# Substitutions in a minibinder against a guanylate cyclase domain-containing protein

The target was a guanylate cyclase domain-containing protein from Actinomycetes.

Target sequence: MQLLNRFFAIVVEEVDRHYGLVNKFEGDASLAIFGAPNHLDQPEDQALACARTLAQRLAEEMRECQAGIGVASGQVVAGNVGSKERFEYTVIGEPVNEAARLCERAKSRPGKLLASAQTVEAASESERAHWTLGRHVKLRGHKQPTRLASPIEPATPRR

Starting minibinder sequence: EEVYKLKRRKDYIIVALLNGSEEESKEFQKLVKIFEEAANEKVKEAAKLGKDEDELAVIKLRYRNLLIRNQ

All structures and binding effects here were computed predictions, and none was measured experimentally.

## Round 1: R8->Q

R8, in the binder's strand, only grazed target V77. Under R8->Q, predicted binding was essentially unaffected, and the starting design remained the parent sequence. The glutamine formed a hydrogen bond to target Q75, and binder R62 picked up a contact with target L21. A polar bond at such a peripheral position probably did little more than replace bonds to water.

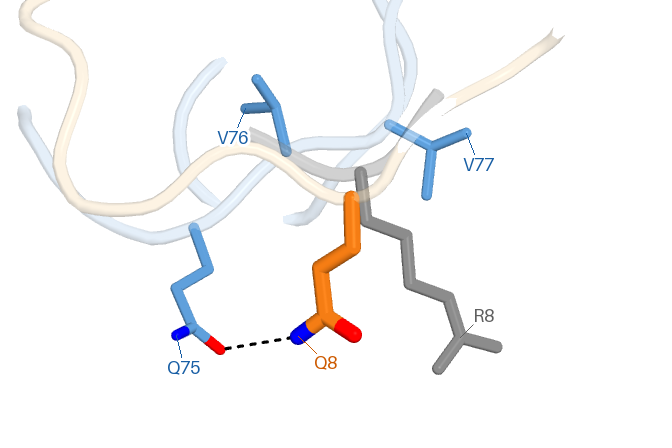
R8->Q near target Q75, V76 and V77, with the old side chain in gray, the new one in orange and target residues in blue. Here and below, any dashes link polar atoms that lie close in one sampled model; only those that persist from model to model count as bonds in the text.

## Round 2: V43->E

V43, in the binder's first helix, packed against target F87. Against the parent sequence, the V43->E variant lost on predicted affinity and was dropped. The glutamate hardly reached F87, and binder K60 also stopped packing on that ring, although the binder's N-terminal end gained contacts with target N80 and K84. A carboxylate was likely a poor replacement for a nonpolar side chain against an aromatic surface.

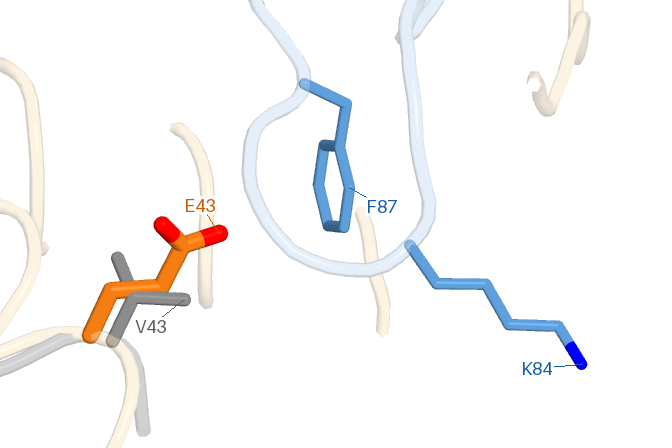
V43->E with target K84 and F87.

## Round 3: E24->Y

E24, also in the binder's first helix, rested on target L4. With E24->Y, the binder was expected to bind about as tightly, so the parent sequence stayed. The tyrosine lay against the same leucine and found no additional partner, which suggested that this contact did not depend much on charge or on an aromatic ring.

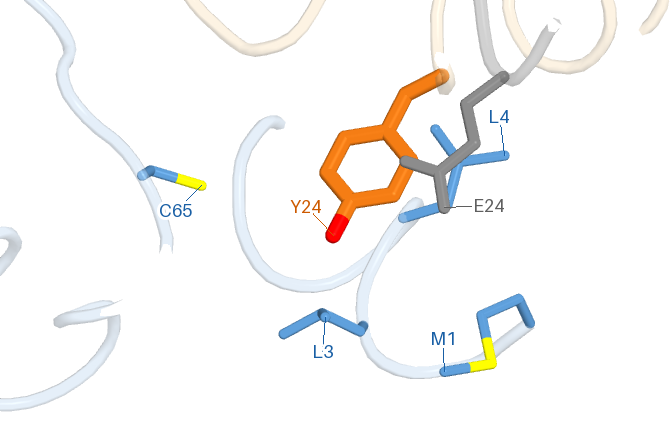
E24->Y with target M1, L3, L4 and C65.

## Round 4: Y4->W

Y4, in the binder's N-terminal loop, made only glancing contact with target V81. Under Y4->W, modelled binding hardly changed, and the substitution was not kept. The larger indole packed against target N80, K84 and F87. These added contacts did not explain the tie, though ordering a flexible terminus may have cost as much as the packing returned.

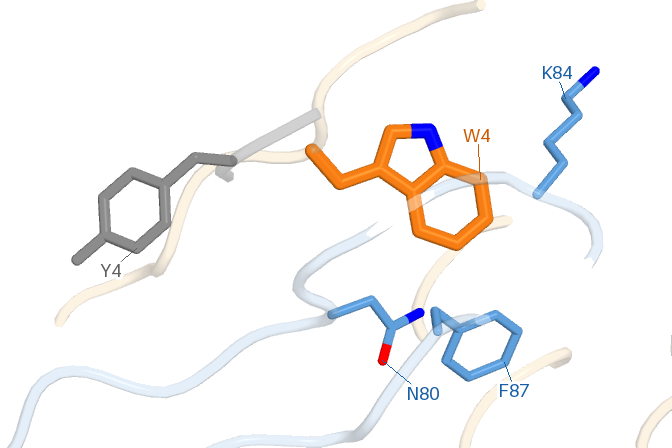
Y4->W with target N80, K84 and F87, the old binder laid onto the new pose.

## Round 5: L17->S

L17, toward the end of the binder's strand, packed on target C103. Against the parent sequence, the L17->S variant won on predicted affinity and became the new parent.

The serine hydrogen-bonded to target D28 and K107, packed on target A29, and paired its backbone with that of target G68. Nearby, binder I14 gained contact with target A51, and binder L18 with target L3 and A67, while the helices gave up some contacts with target L4, F8 and G27. A small hydroxyl side chain probably suited the charged surroundings better than leucine and let the strand settle closer to the target.

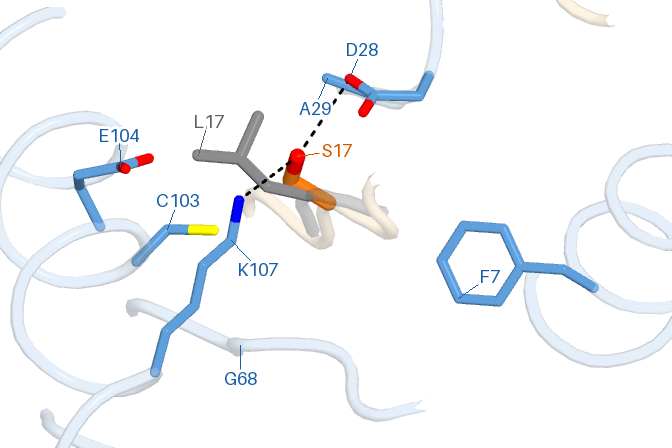
L17->S with target F7, D28, A29, G68, C103, E104 and K107.

## Round 6: L6->I

L6, in the loop just before the binder's strand, lay along target V77, A78 and G79. With L6->I, the binder was predicted to bind about as tightly, and the parent sequence, carrying S17, was retained. The isoleucine held no steady contact with the target, while binder I13 gained one with target I33. Either the leucine's packing contributed little or the gain elsewhere offset its loss.

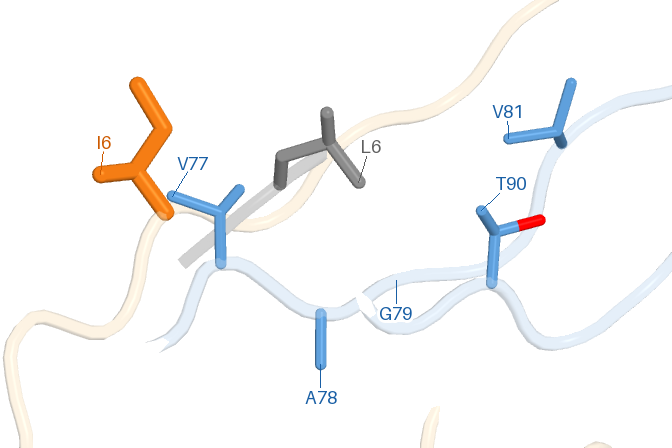
L6->I with target V77, A78, G79, V81 and T90.

## Round 7: I68->N

I68, near the end of the binder's second helix, packed against target F25. Under I68->N, computed binding was worse, and the substitution was discarded. The asparagine merely brushed target F8, V12 and F25, and binder N65 lost its packing on V12. This nonpolar patch offered an amide little to bond with, so the loss probably reflected poorer hydrophobic coverage. Asparagine is also less favorable in helices.

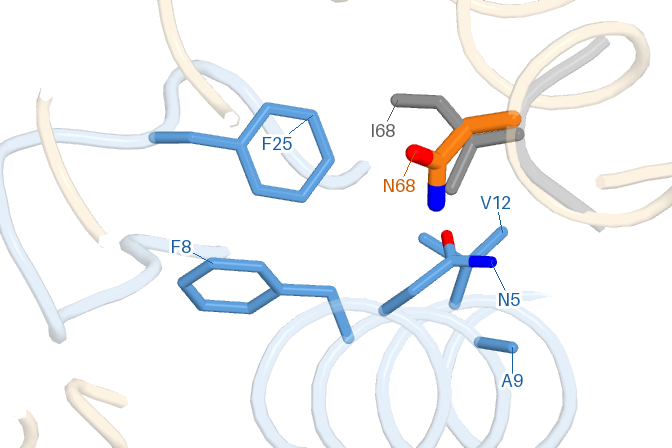
I68->N with target N5, F8, A9, V12 and F25.

## Round 8: L31->P

Binder L31, within the first helix, had only a faint contact with target N5. Against the parent sequence, the L31->P variant lost on modelled affinity and was set aside. The proline made no lasting target contact, but so small a loss hardly accounted for the result. More likely, proline, which lacks the backbone NH needed for helical hydrogen bonding, strained the helix that presented binder F28 and V32 to target F25.

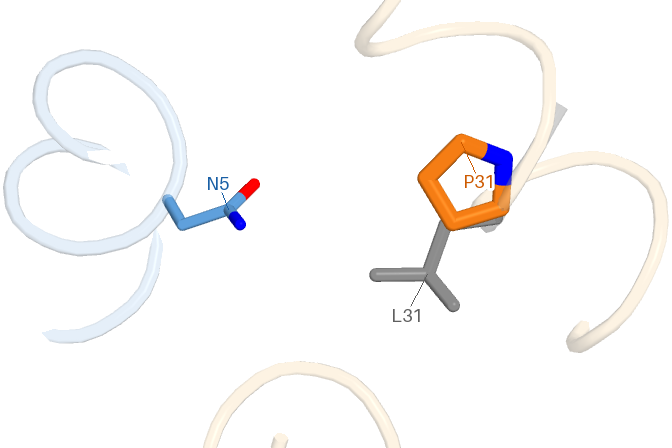
Binder L31->P with target N5.

## Round 9: Q71->Y

Q71, the binder's last residue, sat against target N5. With Q71->Y, the binder was expected to bind just as tightly, or nearly so, and the parent sequence was unchanged. The tyrosine packed on the same asparagine and reached nothing new. At the chain's end there was apparently no pocket to reward a ring.

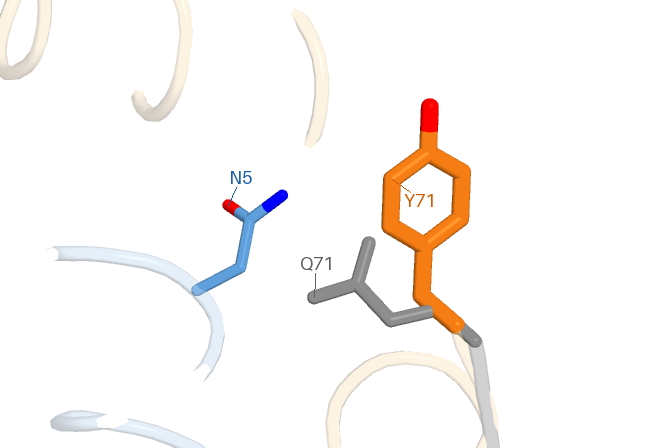
Q71->Y with target N5.

## Round 10: I13->F

I13, in the middle of the binder's strand, packed among target L31, P95, V96 and A99, and its backbone hydrogen-bonded to that of target A72. Under I13->F, predicted binding was better, and this variant, now carrying S17 and F13, became the parent sequence.

The phenylalanine kept the backbone bond and the contacts with target L31, P95 and V96. It left target A99 but reached I33, V76 and V91. In the second helix, binder A57 and L61 gained contact with target P37, and binder V58 with target N38, while L61 left target Y89. The ring probably filled a broad hydrophobic pocket more completely than isoleucine had, without disturbing the strand pairing.

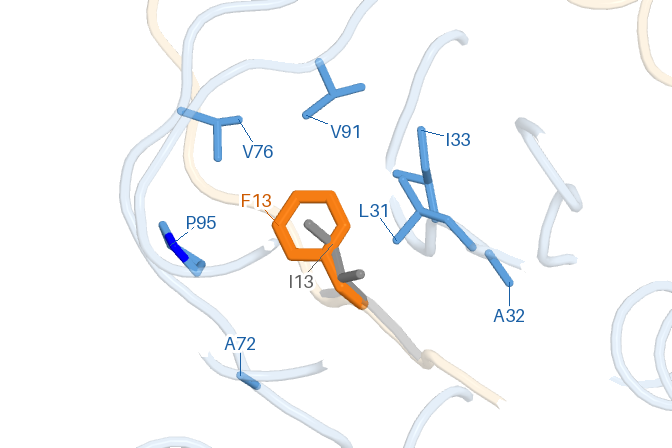
I13->F with target L31, A32, I33, A72, V76, V91 and P95.

## Round 11: N19->G

N19, in the loop after the binder's strand, packed on target K107 and hydrogen-bonded to it. Against the parent sequence, the N19->G variant roughly tied on predicted affinity and was not adopted. The contact with K107 disappeared, and the glycine backbone bonded to target D28 instead. Binder Q71 also lost its hydrogen bonds to target N5. These polar bonds at the interface edge seemed to be largely exchangeable.

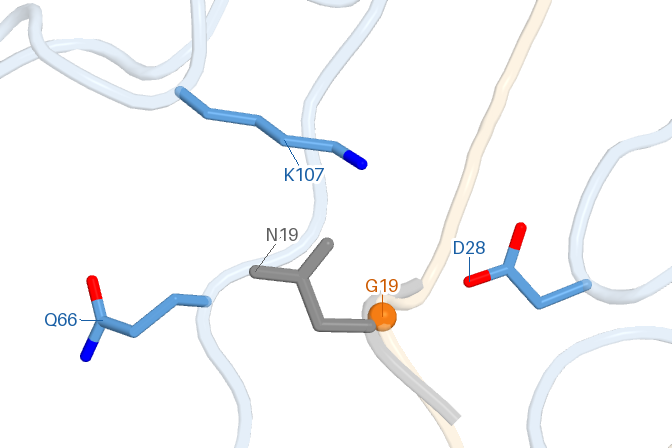
N19->G with target D28, Q66 and K107.

## Round 12: K10->P

K10, in the binder's strand, packed against target G74. With K10->P, the binder was expected to bind less tightly, and the parent sequence stood. The proline only skimmed target G74 and Q75, and the second helix lost packing on target P37 and N38. Position 10 lay between binder R9 and D11, whose backbones paired with target V76 and G74 in the parent, so proline's restricted geometry plausibly distorted that stretch.

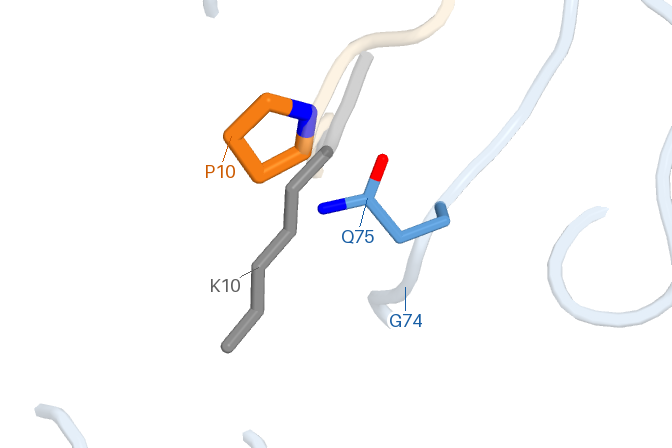
K10->P with target G74 and Q75.

## Round 13: Y12->K

Y12, in the binder's strand, packed on target P43, E44, S73 and T119 and shared a backbone hydrogen bond with target F34. Under Y12->K, modelled binding was worse, and the substitution was rejected. The lysine preserved the backbone bond and most of the packing partners, and even formed a salt bridge with E44. It lost T119, however, and binder A57 and V58 came away from target P37 and N38. The ion pair apparently could not make up for the broad, rigid surface of the aromatic ring.

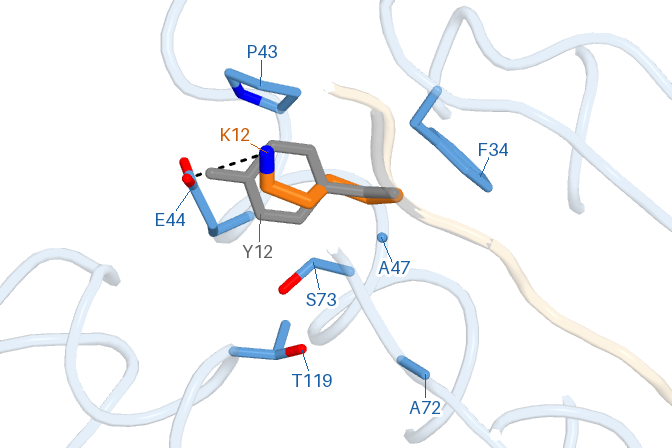
Y12->K with target F34, P43, E44, A47, A72, S73 and T119.

## Round 14: K44->V

K44, in the binder's first helix, lay against target E85. Against the parent sequence, the K44->V variant came out about level on computed affinity and was not carried forward. The valine packed on E85 too, and a few contacts appeared elsewhere, including one between binder V58 and target L21. The lysine had shown no salt bridge with E85, which may explain why its charge was dispensable.

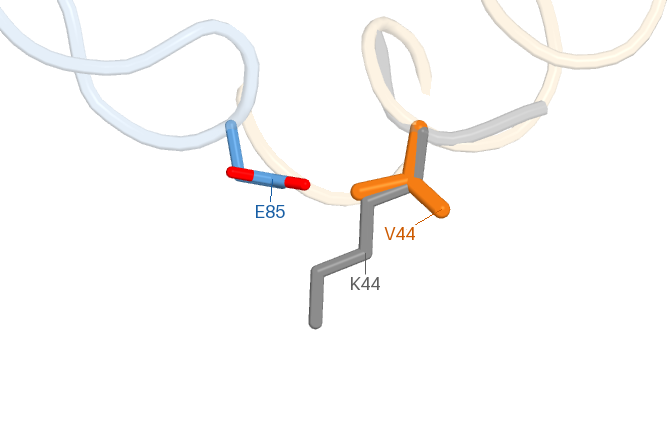
K44->V with target E85.

## Round 15: I14->W

I14, in the binder's strand, packed against target F34, A47, C50 and A51, with its backbone bonded to that of target A32. With I14->W, the binder was predicted to bind far less tightly, and the parent sequence was kept. The tryptophan lost both the packing and the backbone bond, making only marginal contact with target S30, L31, I69 and G70. The indole was probably too large for the pocket and disrupted the strand pairing as it was pushed out.

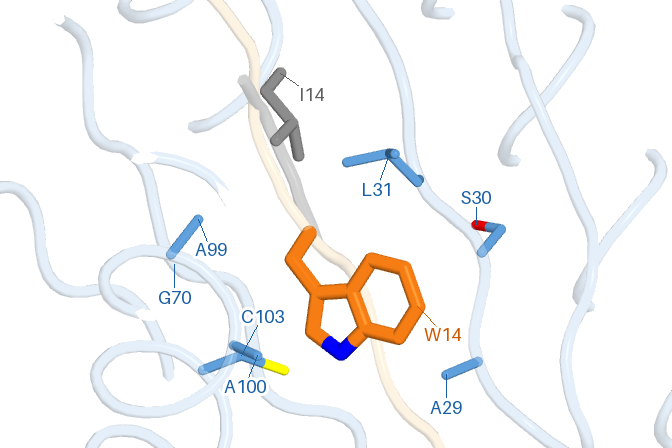
I14->W with target A29, S30, L31, G70, A99, A100 and C103.

## Round 16: L61->D

L61, in the binder's second helix, packed on target L21, N23 and P37. Under L61->D, predicted binding was much worse, and the substitution was dropped. The aspartate still touched target L21 and made a hydrogen bond to the backbone of target V22, but it lost N23 and P37. Binder A57 and V58 also left target P37 and N38. Placing a short, charged side chain on this largely nonpolar surface likely carried a desolvation cost that the new bond could not repay.

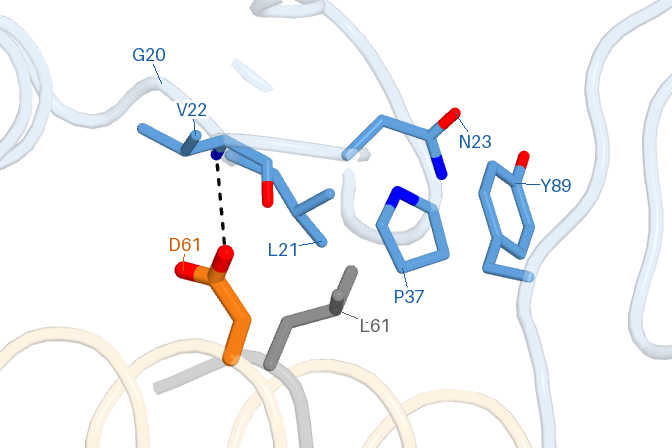
L61->D with target G20, L21, V22, N23, P37 and Y89.

## The final design

The best design was the parent sequence from round 10, which combined L17->S and I13->F. It was predicted to bind far better than the starting design, and its interface was modelled with confidence.

Final sequence: EEVYKLKRRKDYFIVASLNGSEEESKEFQKLVKIFEEAANEKVKEAAKLGKDEDELAVIKLRYRNLLIRNQ

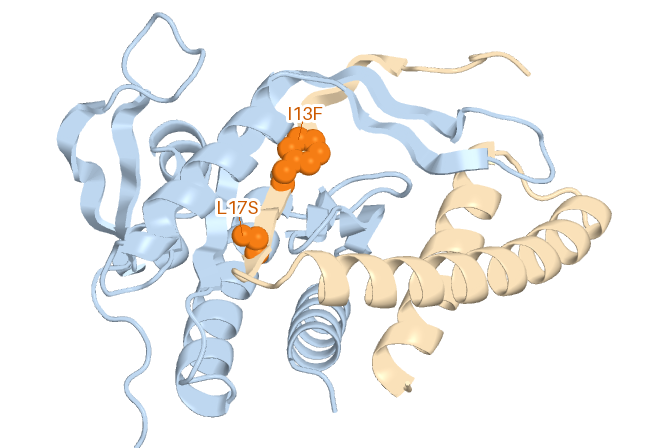
The whole final complex, with the target in pale blue, the binder in pale orange and the side chains that differ from the start as orange spheres.

## What this target wanted from a binder

The predictions favored a binder strand that paired its backbone with target segments on both sides, D28 to F34 and G68 to A78, with side chains matched to each pocket. Binder position 13 did better with phenylalanine than isoleucine among target L31, I33, V76 and V91, whereas position 14 needed a more compact hydrophobic residue such as isoleucine against target F34, A47 and C50. Tyrosine was preferred to lysine at position 12, and a small polar serine to leucine at position 17, between target D28 and K107.

On the binder's helices, the predictions favored nonpolar side chains: V43 against target F87, L61 against target L21 and P37, and I68 against target F25. Single substitutions at binder positions 4, 6, 8, 19, 24, 44 and 71 made little predicted difference, even when they added contacts. The changes to avoid, as modelled, were charged or polar residues on those helical hydrophobic contacts, tryptophan at position 14, and proline within the strand or the first helix.